# Tuning an antibody Fv against a YhzD-like protein

The starting design is an antibody Fv set against a YhzD-like protein from Bacillales. Every structure and binding outcome here comes from computation, with nothing measured.

Target (possibly one domain of the protein): MYHMTVFDLDGKVLYDEVLHANTDQEAKKVGYAWLSEHNHEDKPHRIFHTTGRLVSFKPHSFQLHQAKSS

Starting Fv: VH: EVQLVESGGDLVKPGGSLKLSCAASRFTFSRYSMSWVRQTPDKRLEWVATILGLVDITYYPDSVKGRFTISRDNAKNTLYLQMSSLRSEDTAMYYCARNERSAMKYWGQGTSVTVSS VL: DVVMTQTPLSLPVSLGDQASISCRSSQSLLGLFGGSSLHWYLQKPGQSPKVLMYKASNRASGVSDRFSGSGSGTDFTLKISRVEAEDLGVYFCSQTYSLPYTFGAGTKLELK

In silico complex, binder last:
């Protein structure tokens, strides 16, 4: 099984659910569709297989560059 | 005020085919996951199909997999359920729904399908 | 398949009563950070279902604070602090943790 977590800029959990997928590629499609639907492509996230294998990762470090744009 | 209106329910014989429609309005249709859920005569609810927003990924239970196809036409803001090889156990009220936070938040009024010899 | 078991199947009440409805899943619905993919719907006579609660304890928009949901993992409860006439109907729990998505059989809230 696959799982995704998504965090906001101050560490609050925005998403913590199973992704219904059978392959790493399908899990990325499902997860990225959710991120796009909710306008969270720029948010930190993880997609992983339940065995611990990391499939996709976006770290918090990108948050520093976003604070300047407003 | 999401609006969902189902149509196309009918009386059909076993082995027949039917295509249901769900007209959607008052939201950006293409961005949202949509589902079909049916309510059988004993009033039980059964999930039938889901199509994700923004990608062409679909999910079905084993009871309808291979016989039913969920699809959408984003230009017409319309969700479809193509049903084939219909059986008497497919007799139900069919609802379309828009998913939100995995729940089925908005439901239409339903369209009735009866499969009888 | 995850089996959702609701109790009771019928719940007779008087207006003003407190009501409590149970939903049990055959496997855990718990997410990594404590949320559960368990939802509640109300179907009033002659109407389609409407979402009442999502992720166990979150009220949907426009739902009275007389409704509260609790529980995690496998055991979930919906409570109504004071039953009003508009609360009558059939309550369904459902899970979206595992495919296929499944519903409980329903609990009919009705007048004595």
């Amino acid at each position: 099984m696959y799982h995704m977590t998504v965090f906001d800029l101050d560490g609050k959990v925005l998403y913590d659910e199973v992704l219904h997928a059978n392959t790493d590629q399908e899990a990325k499609k499902v997860g990225y569709a959710w991120l796009s639907e909710h306008n969270h492509e720029d948010k930190p996230h993880r997609i992983f297989h339940t065995t611990g294998r990391l499939v996709s990762f976006k770290p918090h470090s990108f948050q520093l560059h976003q604070a300047k744009s407003s | 005020e999401v609006q969902l209106v189902e149509s196309g329910g009918d009386l059909v014989k076993p082995g027949g085919s039917l295509k249901l429609s769900c007209a959607a309005s008052r939201f950006t249709f293409s961005r949202y996951s949509m589902s079909w859920v049916r309510q059988t005569p004993d009033k039980r609810l059964e999930w039938v199909a889901t199509i994700l927003g923004l990608v062409d990924i679909t999910y079905y239970p084993d009871s309808v997999k291979g016989r039913f196809t969920i699809s959408r036409d984003n230009a017409k803001n319309t969700l479809y359920l193509q049903m084939s090889s219909l059986r008497s156990e497919d007799t139900a009220m069919y609802y379309c729904a828009r998913n939100e936070r995995s729940a089925m938040k908005y439901w239409g009024q339903g369209t009735s399908v009866t499969v009888s010899s | 398949d995850v089996v959702m078991t609701q109790t009771p199947l019928s719940l007779p009440v008087s207006l003003g009563d407190q009501a409590s409805i149970s939903c049990r899943s055959s496997q855990s619905l718990l997410g990594l950070f404590g949320g559960s993919s368990l939802h509640w719907y109300l179907q009033k006579p002659g109407q389609s279902p409407k979402v009442l609660m999502y992720k166990a304890s979150n009220r949907a928009s426009g739902v009275s604070d007389r409704f509260s949901g609790s529980g995690s993992g496998t055991d979930f409860t919906l409570k109504i602090s004071r039953v009003e006439a508009e609360d009558l109907g059939v309550y369904f729990c459902s899970q979206t943790y595992s495919l296929p998505y499944t519903f409980g059989a329903g609990t009919k809230l009705e007048l004595k």

Numbering runs sequentially along each chain rather than following an antibody scheme.

The heavy chain mainly covers a target helix, with CDR-H2 lying along K29, V30, A33, S36 and E37, and heavy-chain R31 hydrogen bonding near its end. Light-chain L32 and F33 rest on the target's strands, while light-chain K55 forms a salt bridge with target E17. Heavy-chain Y59 and light-chain L99 and Y101 gather around H20 in a target loop.

Each step is compared with the parent, meaning the best design so far.

## 1. Light-chain F33Y

F33Y is predicted to be neutral for binding. Either ring in this CDR-L1 position lies against target T5, F7, V13 and D16, and the backbone hydrogen bond to D16 survives. The hydroxyl adds no apparent benefit, so the parent stays.

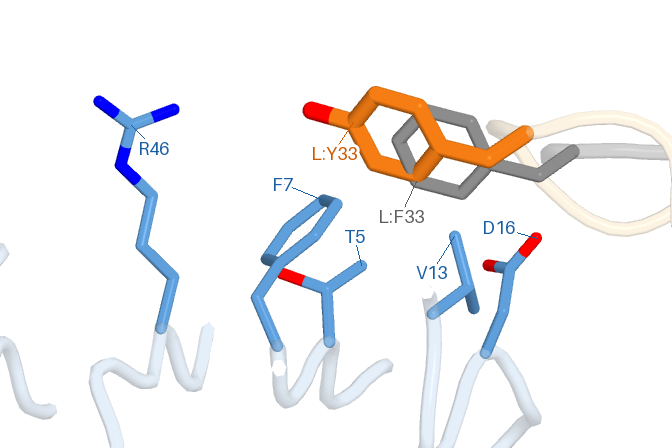
Light-chain F33Y near target T5, F7, V13, D16 and R46, with the old side chain gray, the new one orange and target residues blue. Dashes in these pictures mark polar contacts in a single prediction; the description keeps to bonds found in a majority of the models.

## 2. Light-chain G31D

For the G31D variant, predicted binding deteriorates. The CDR-L1 glycine only grazes target D16, and with aspartate the model cannot place the Fv reliably. Repulsion between neighboring carboxylates is a plausible cause. Glycine stays.

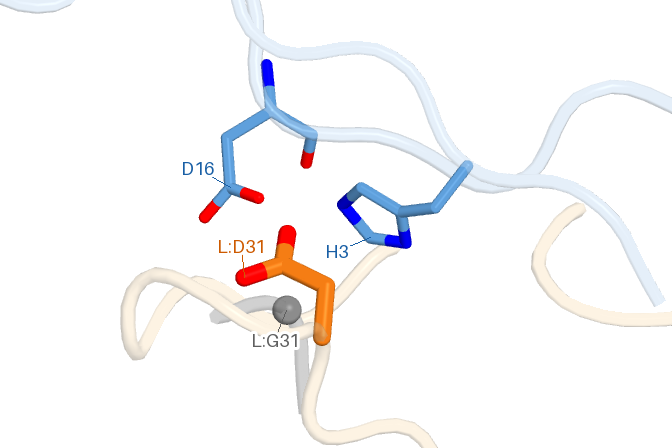
Light-chain G31D laid onto the parent's pose, beside target H3 and D16.

## 3. Heavy-chain I57E and light-chain F33R

Predicted affinity following I57E/F33R decreases, and the pair is dropped. In the parent, heavy-chain I57 leans on target K29 and light-chain F33 covers the patch around F7. The variant has no trustworthy pose. Both mutations trade a hydrophobic contact for a charge, and either could be responsible.

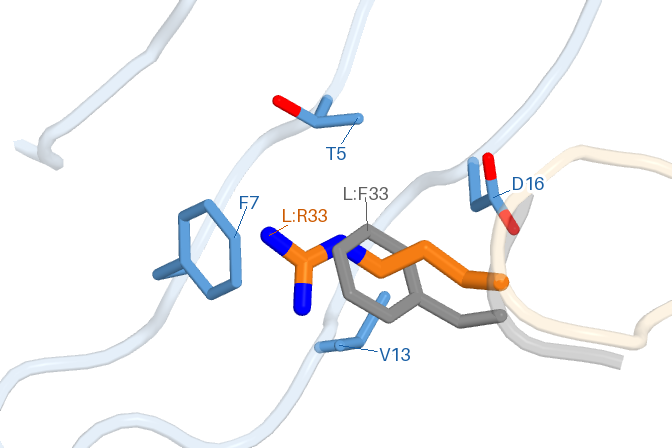
Light-chain F33R laid onto the parent's pose, with target T5, F7, V13 and D16.

## 4. Heavy-chain S33R

Introduce S33R and what you get is a predicted improvement in binding. The CDR-H1 serine hardly reaches target E37. Arginine forms a salt bridge with it, lies against W34 and hydrogen bonds to the V30 backbone, while the heavy-chain G53 backbone gains a bond to E37. Length and positive charge both seem to suit this helix face. This becomes the parent.

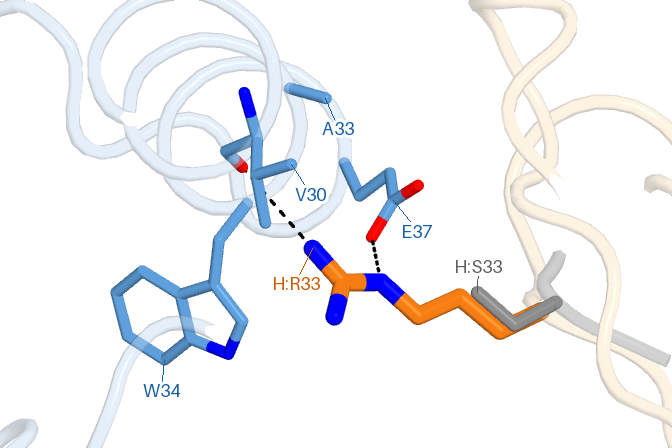
Heavy-chain S33R with target V30, A33, W34 and E37.

## 5. Light-chain L32I

For L32I, we'd expect binding on par with the parent's. Both isomers contact target H3 and F48, suggesting that this spot is indifferent to where the side chain branches. Leucine stays.

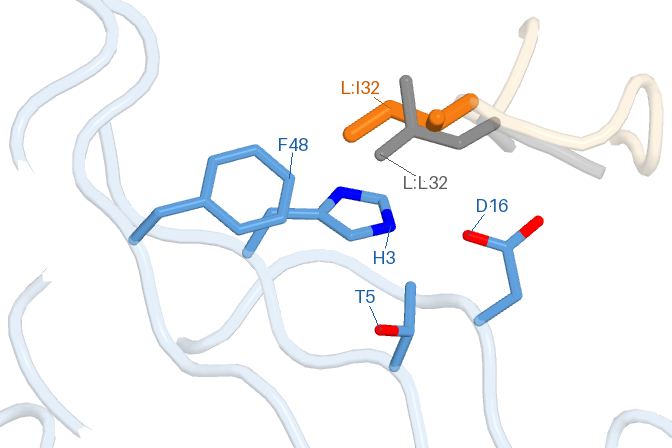
Light-chain L32I with target H3, T5, D16 and F48.

## 6. Light-chain L99Q

In the model, L99Q renders the Fv less sticky toward the target. Glutamine in this CDR-L3 position still touches target H20, but heavy-chain R33 loses its bond to the V30 backbone. A polar amide may be a poorer partner for the histidine ring, shifting the fit elsewhere. It is not kept.

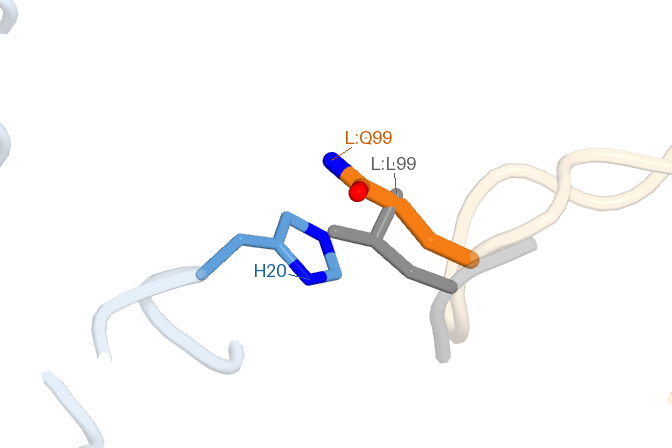
Light-chain L99Q beside target H20.

## 7. Heavy-chain L52Y

L52Y is predicted to be strongly unfavorable for binding. The CDR-H2 leucine sits against target V30, and with tyrosine no dependable pose emerges. The ring is probably too bulky this close to the helix, so leucine remains.

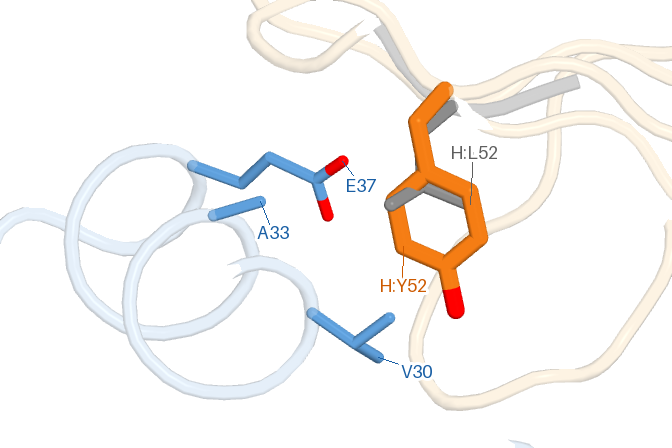
Heavy-chain L52Y near target V30, A33 and E37.

## 8. Light-chain G31L and T96N

For the G31L/T96N variant, predicted binding improves greatly. Glycine only brushes target H3, whereas leucine settles against D16, adding surface without the charge tried in step 2. Position 96 in CDR-L3 has only a glancing contact with target H20, before and after.

Heavy-chain R101 also engages, contacting target Y15 and E17 and hydrogen bonding to the L14 backbone. Neither mutation is tested alone, so the credit belongs to the pair, and both enter the new parent.

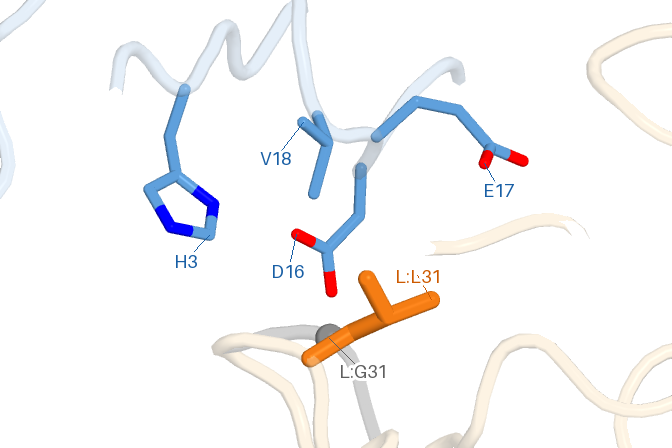
Light-chain G31L with target H3, D16, E17 and V18.

## 9. Light-chain L32Y and S98N

Modelled affinity following L32Y/S98N is maintained. Tyrosine keeps leucine's contacts with target H3, F48 and D16, reaches T5 and hydrogen bonds to R46. Position 98 stays marginal, skimming target H20 and now M1. The heavy-chain L54 backbone gains a bond to target E37, but light-chain L31 loses its contact with D16. Gains and losses may cancel, and the parent stands.

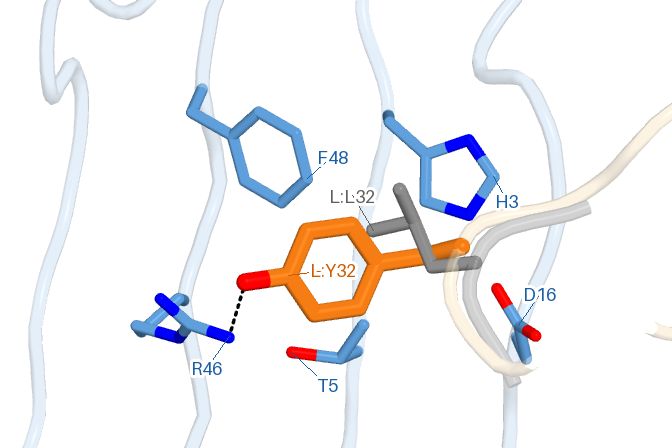
Light-chain L32Y with target H3, T5, D16, R46 and F48.

## 10. Light-chain L99Y

Introduce L99Y and you get a steep decline in predicted binding. Tyrosine still contacts target H20, but light-chain Y101 loses its hydrogen bond to that histidine. A new bond from the heavy-chain L54 backbone to target E37 evidently does not compensate. Together with step 6, this suggests that the site prefers a moderately sized nonpolar residue. Leucine stays.

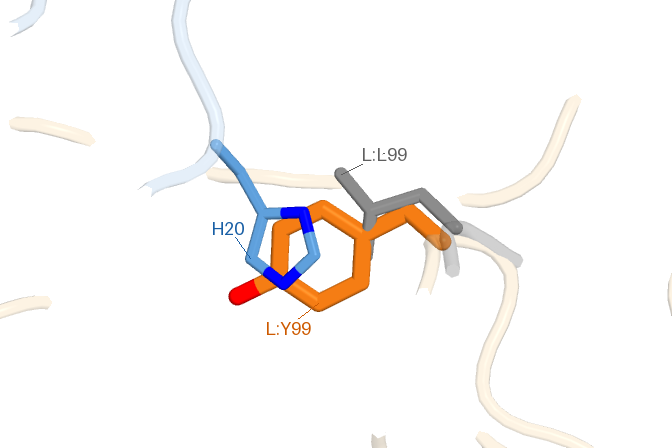
Light-chain L99Y beside target H20.

## 11. Heavy-chain R101N

For R101N, we'd expect stronger binding than the parent's. Asparagine preserves this CDR-H3 position's contacts with target Y15 and E17, and exchanges the hydrogen bond to the L14 backbone for one to W34. A short amide may fit better between strand and helix, with less flexibility to give up. This is the new parent.

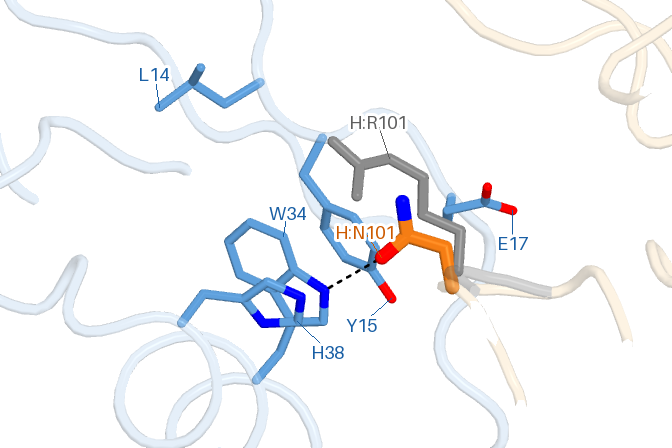
Heavy-chain R101N with target L14, Y15, E17, W34 and H38.

## 12. Heavy-chain L54H

L54H makes the Fv less sticky in the prediction. Like leucine, histidine lies on target S36 and E37, and it adds a hydrogen bond to S36. However, heavy-chain R33 loses contact with target W34, which may cost more than the new bond is worth. The mutation is discarded.

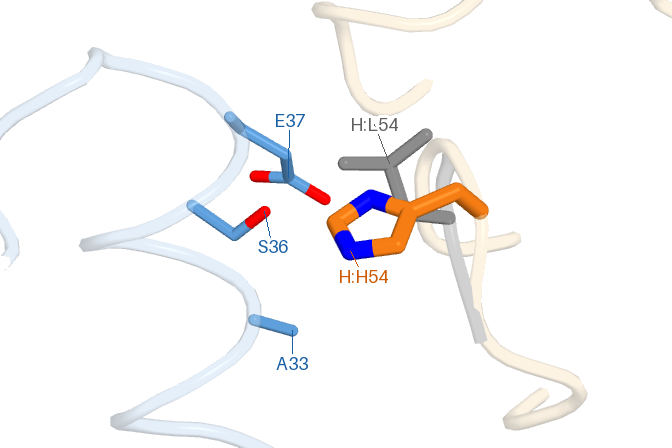
Heavy-chain L54H with target A33, S36 and E37.

## 13. Heavy-chain R33S and light-chain Y101F

R33S/Y101F is computed to be highly unfavorable for binding. Serine gives up arginine's hold on target V30, W34 and E37. The heavy-chain G53 bond to E37 and I57 contact with V30 go too. Phenylalanine still touches target H20 but loses the hydrogen bond, although the light-chain Y97 backbone picks one up.

Undoing step 4 probably accounts for some of the drop, while the share of Y101F is unknown. Neither is kept.

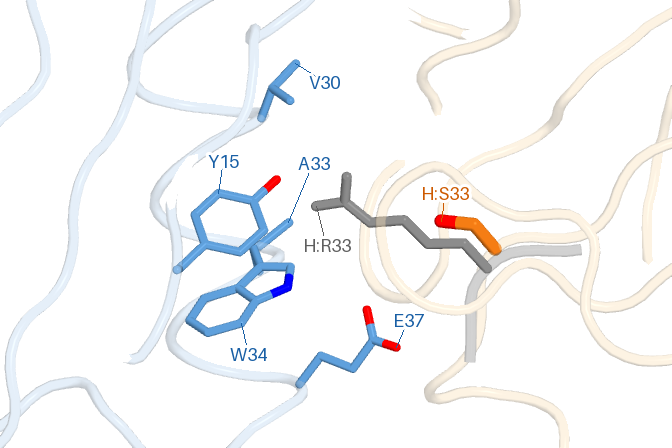
Heavy-chain R33S with target Y15, V30, A33, W34 and E37.

## 14. Light-chain S98R

For the S98R variant, predicted binding persists essentially unchanged. Serine scarcely meets target H20, while arginine stretches to M1. Contact with a possibly mobile chain end seems to count for little, so the parent stays.

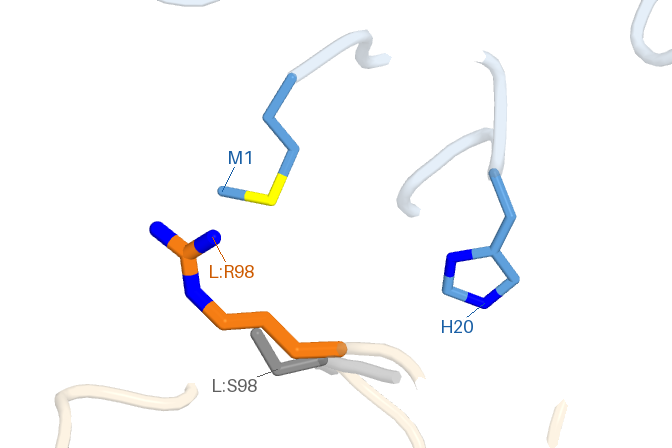
Light-chain S98R with target M1 and H20.

## 15. Heavy-chain R31D and light-chain S98T

Computed affinity following R31D/S98T decreases. Heavy-chain R31 hydrogen bonds to target N39 and the S36 backbone, whereas aspartate loses those bonds and sits at the fringe of the like-charged E37. Light-chain T98, like serine, only grazes target H20. The contacts point toward R31D, though no variant isolates it. Both are dropped.

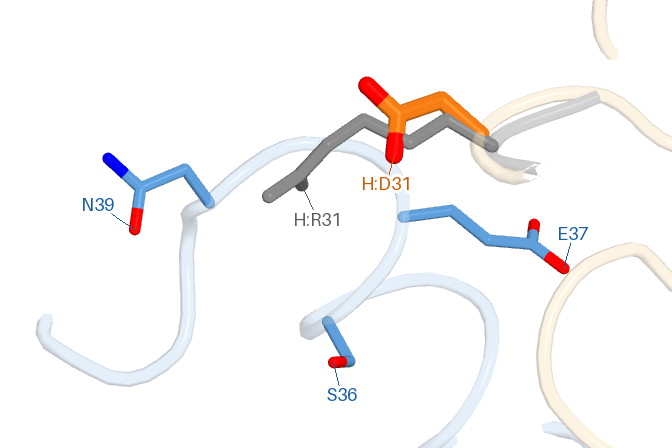
Heavy-chain R31D with target S36, E37 and N39.

## 16. Light-chain S98N

Introduce S98N alone and you get no real shift in predicted binding. Asparagine skims target M1 as well as H20, and light-chain Y97 gains a contact with target H3. Position 98 again looks peripheral, and serine stays.

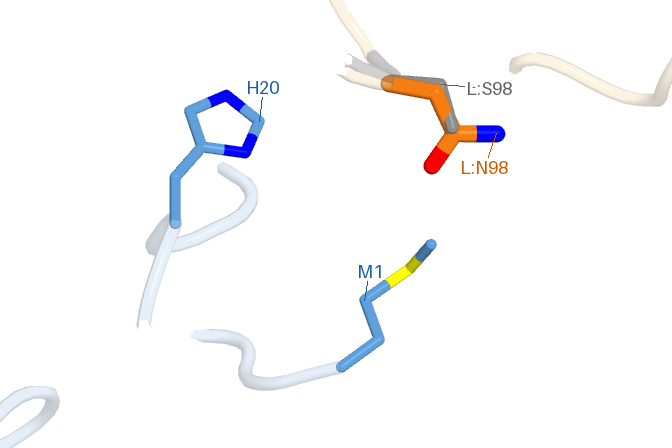
Light-chain S98N with target M1 and H20.

## 17. Light-chain Y97F

For Y97F, we'd expect binding to match the parent's. Either ring in this CDR-L3 position rests on target M1 and V18, so the hydroxyl appears dispensable. The parent is retained.

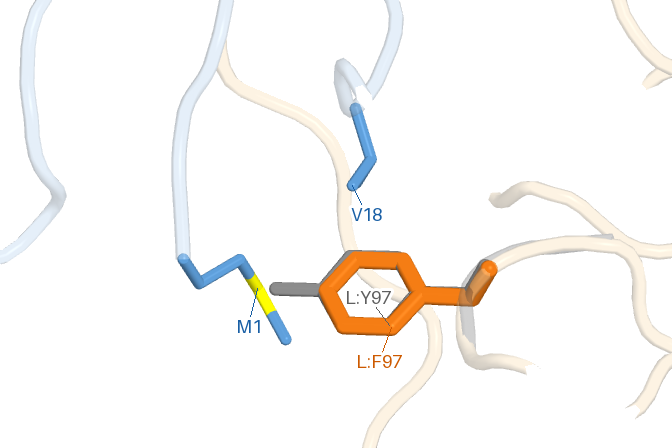
Light-chain Y97F with target M1 and V18.

## The resulting design

The best design is the one from step 11, carrying heavy-chain S33R/R101N and light-chain G31L/T96N. Its interface is confidently modelled, and it is predicted to bind far better than the starting Fv.

Final Fv: VH: EVQLVESGGDLVKPGGSLKLSCAASRFTFSRYRMSWVRQTPDKRLEWVATILGLVDITYYPDSVKGRFTISRDNAKNTLYLQMSSLRSEDTAMYYCARNENSAMKYWGQGTSVTVSS VL: DVVMTQTPLSLPVSLGDQASISCRSSQSLLLLFGGSSLHWYLQKPGQSPKVLMYKASNRASGVSDRFSGSGSGTDFTLKISRVEAEDLGVYFCSQNYSLPYTFGAGTKLELK

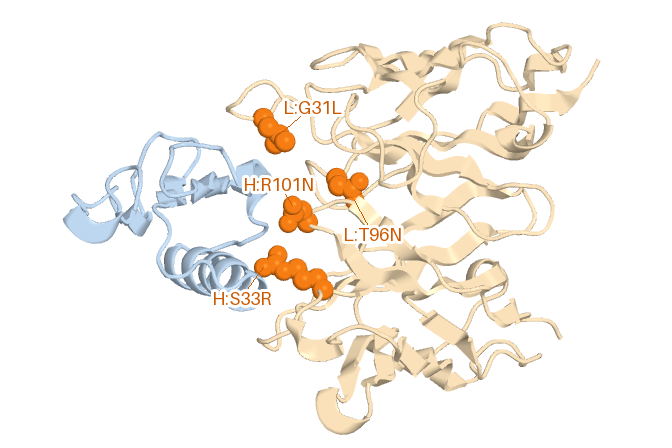
The final complex, with the target pale blue, the Fv pale orange and side chains that differ from the start as orange spheres.

## What this target wants from a binder

On the helix, the predictions favor arginine at heavy-chain 33 to pair with target E37 and reach V30 and W34. They also support keeping heavy-chain R31 and the leucines at 52 and 54. Between helix and strand, asparagine is preferred to arginine at heavy-chain 101.

On the strands, they favor uncharged, largely hydrophobic light-chain residues: L31 (introduced together with N96), leucine or isoleucine at 32, and an aromatic ring at 33 and 97. Around target H20, keep light-chain L99 and preferably the hydrogen-bonding Y101. Light-chain 98 appears to leave room for choice.

The predictions argue against aspartate next to target D16 or E37, tyrosine at heavy-chain 52, tyrosine or glutamine at light-chain 99, and charging heavy-chain 57 and light-chain 33 together. They also caution against a new hydrogen bond, as with heavy-chain H54, that comes at the expense of an existing contact.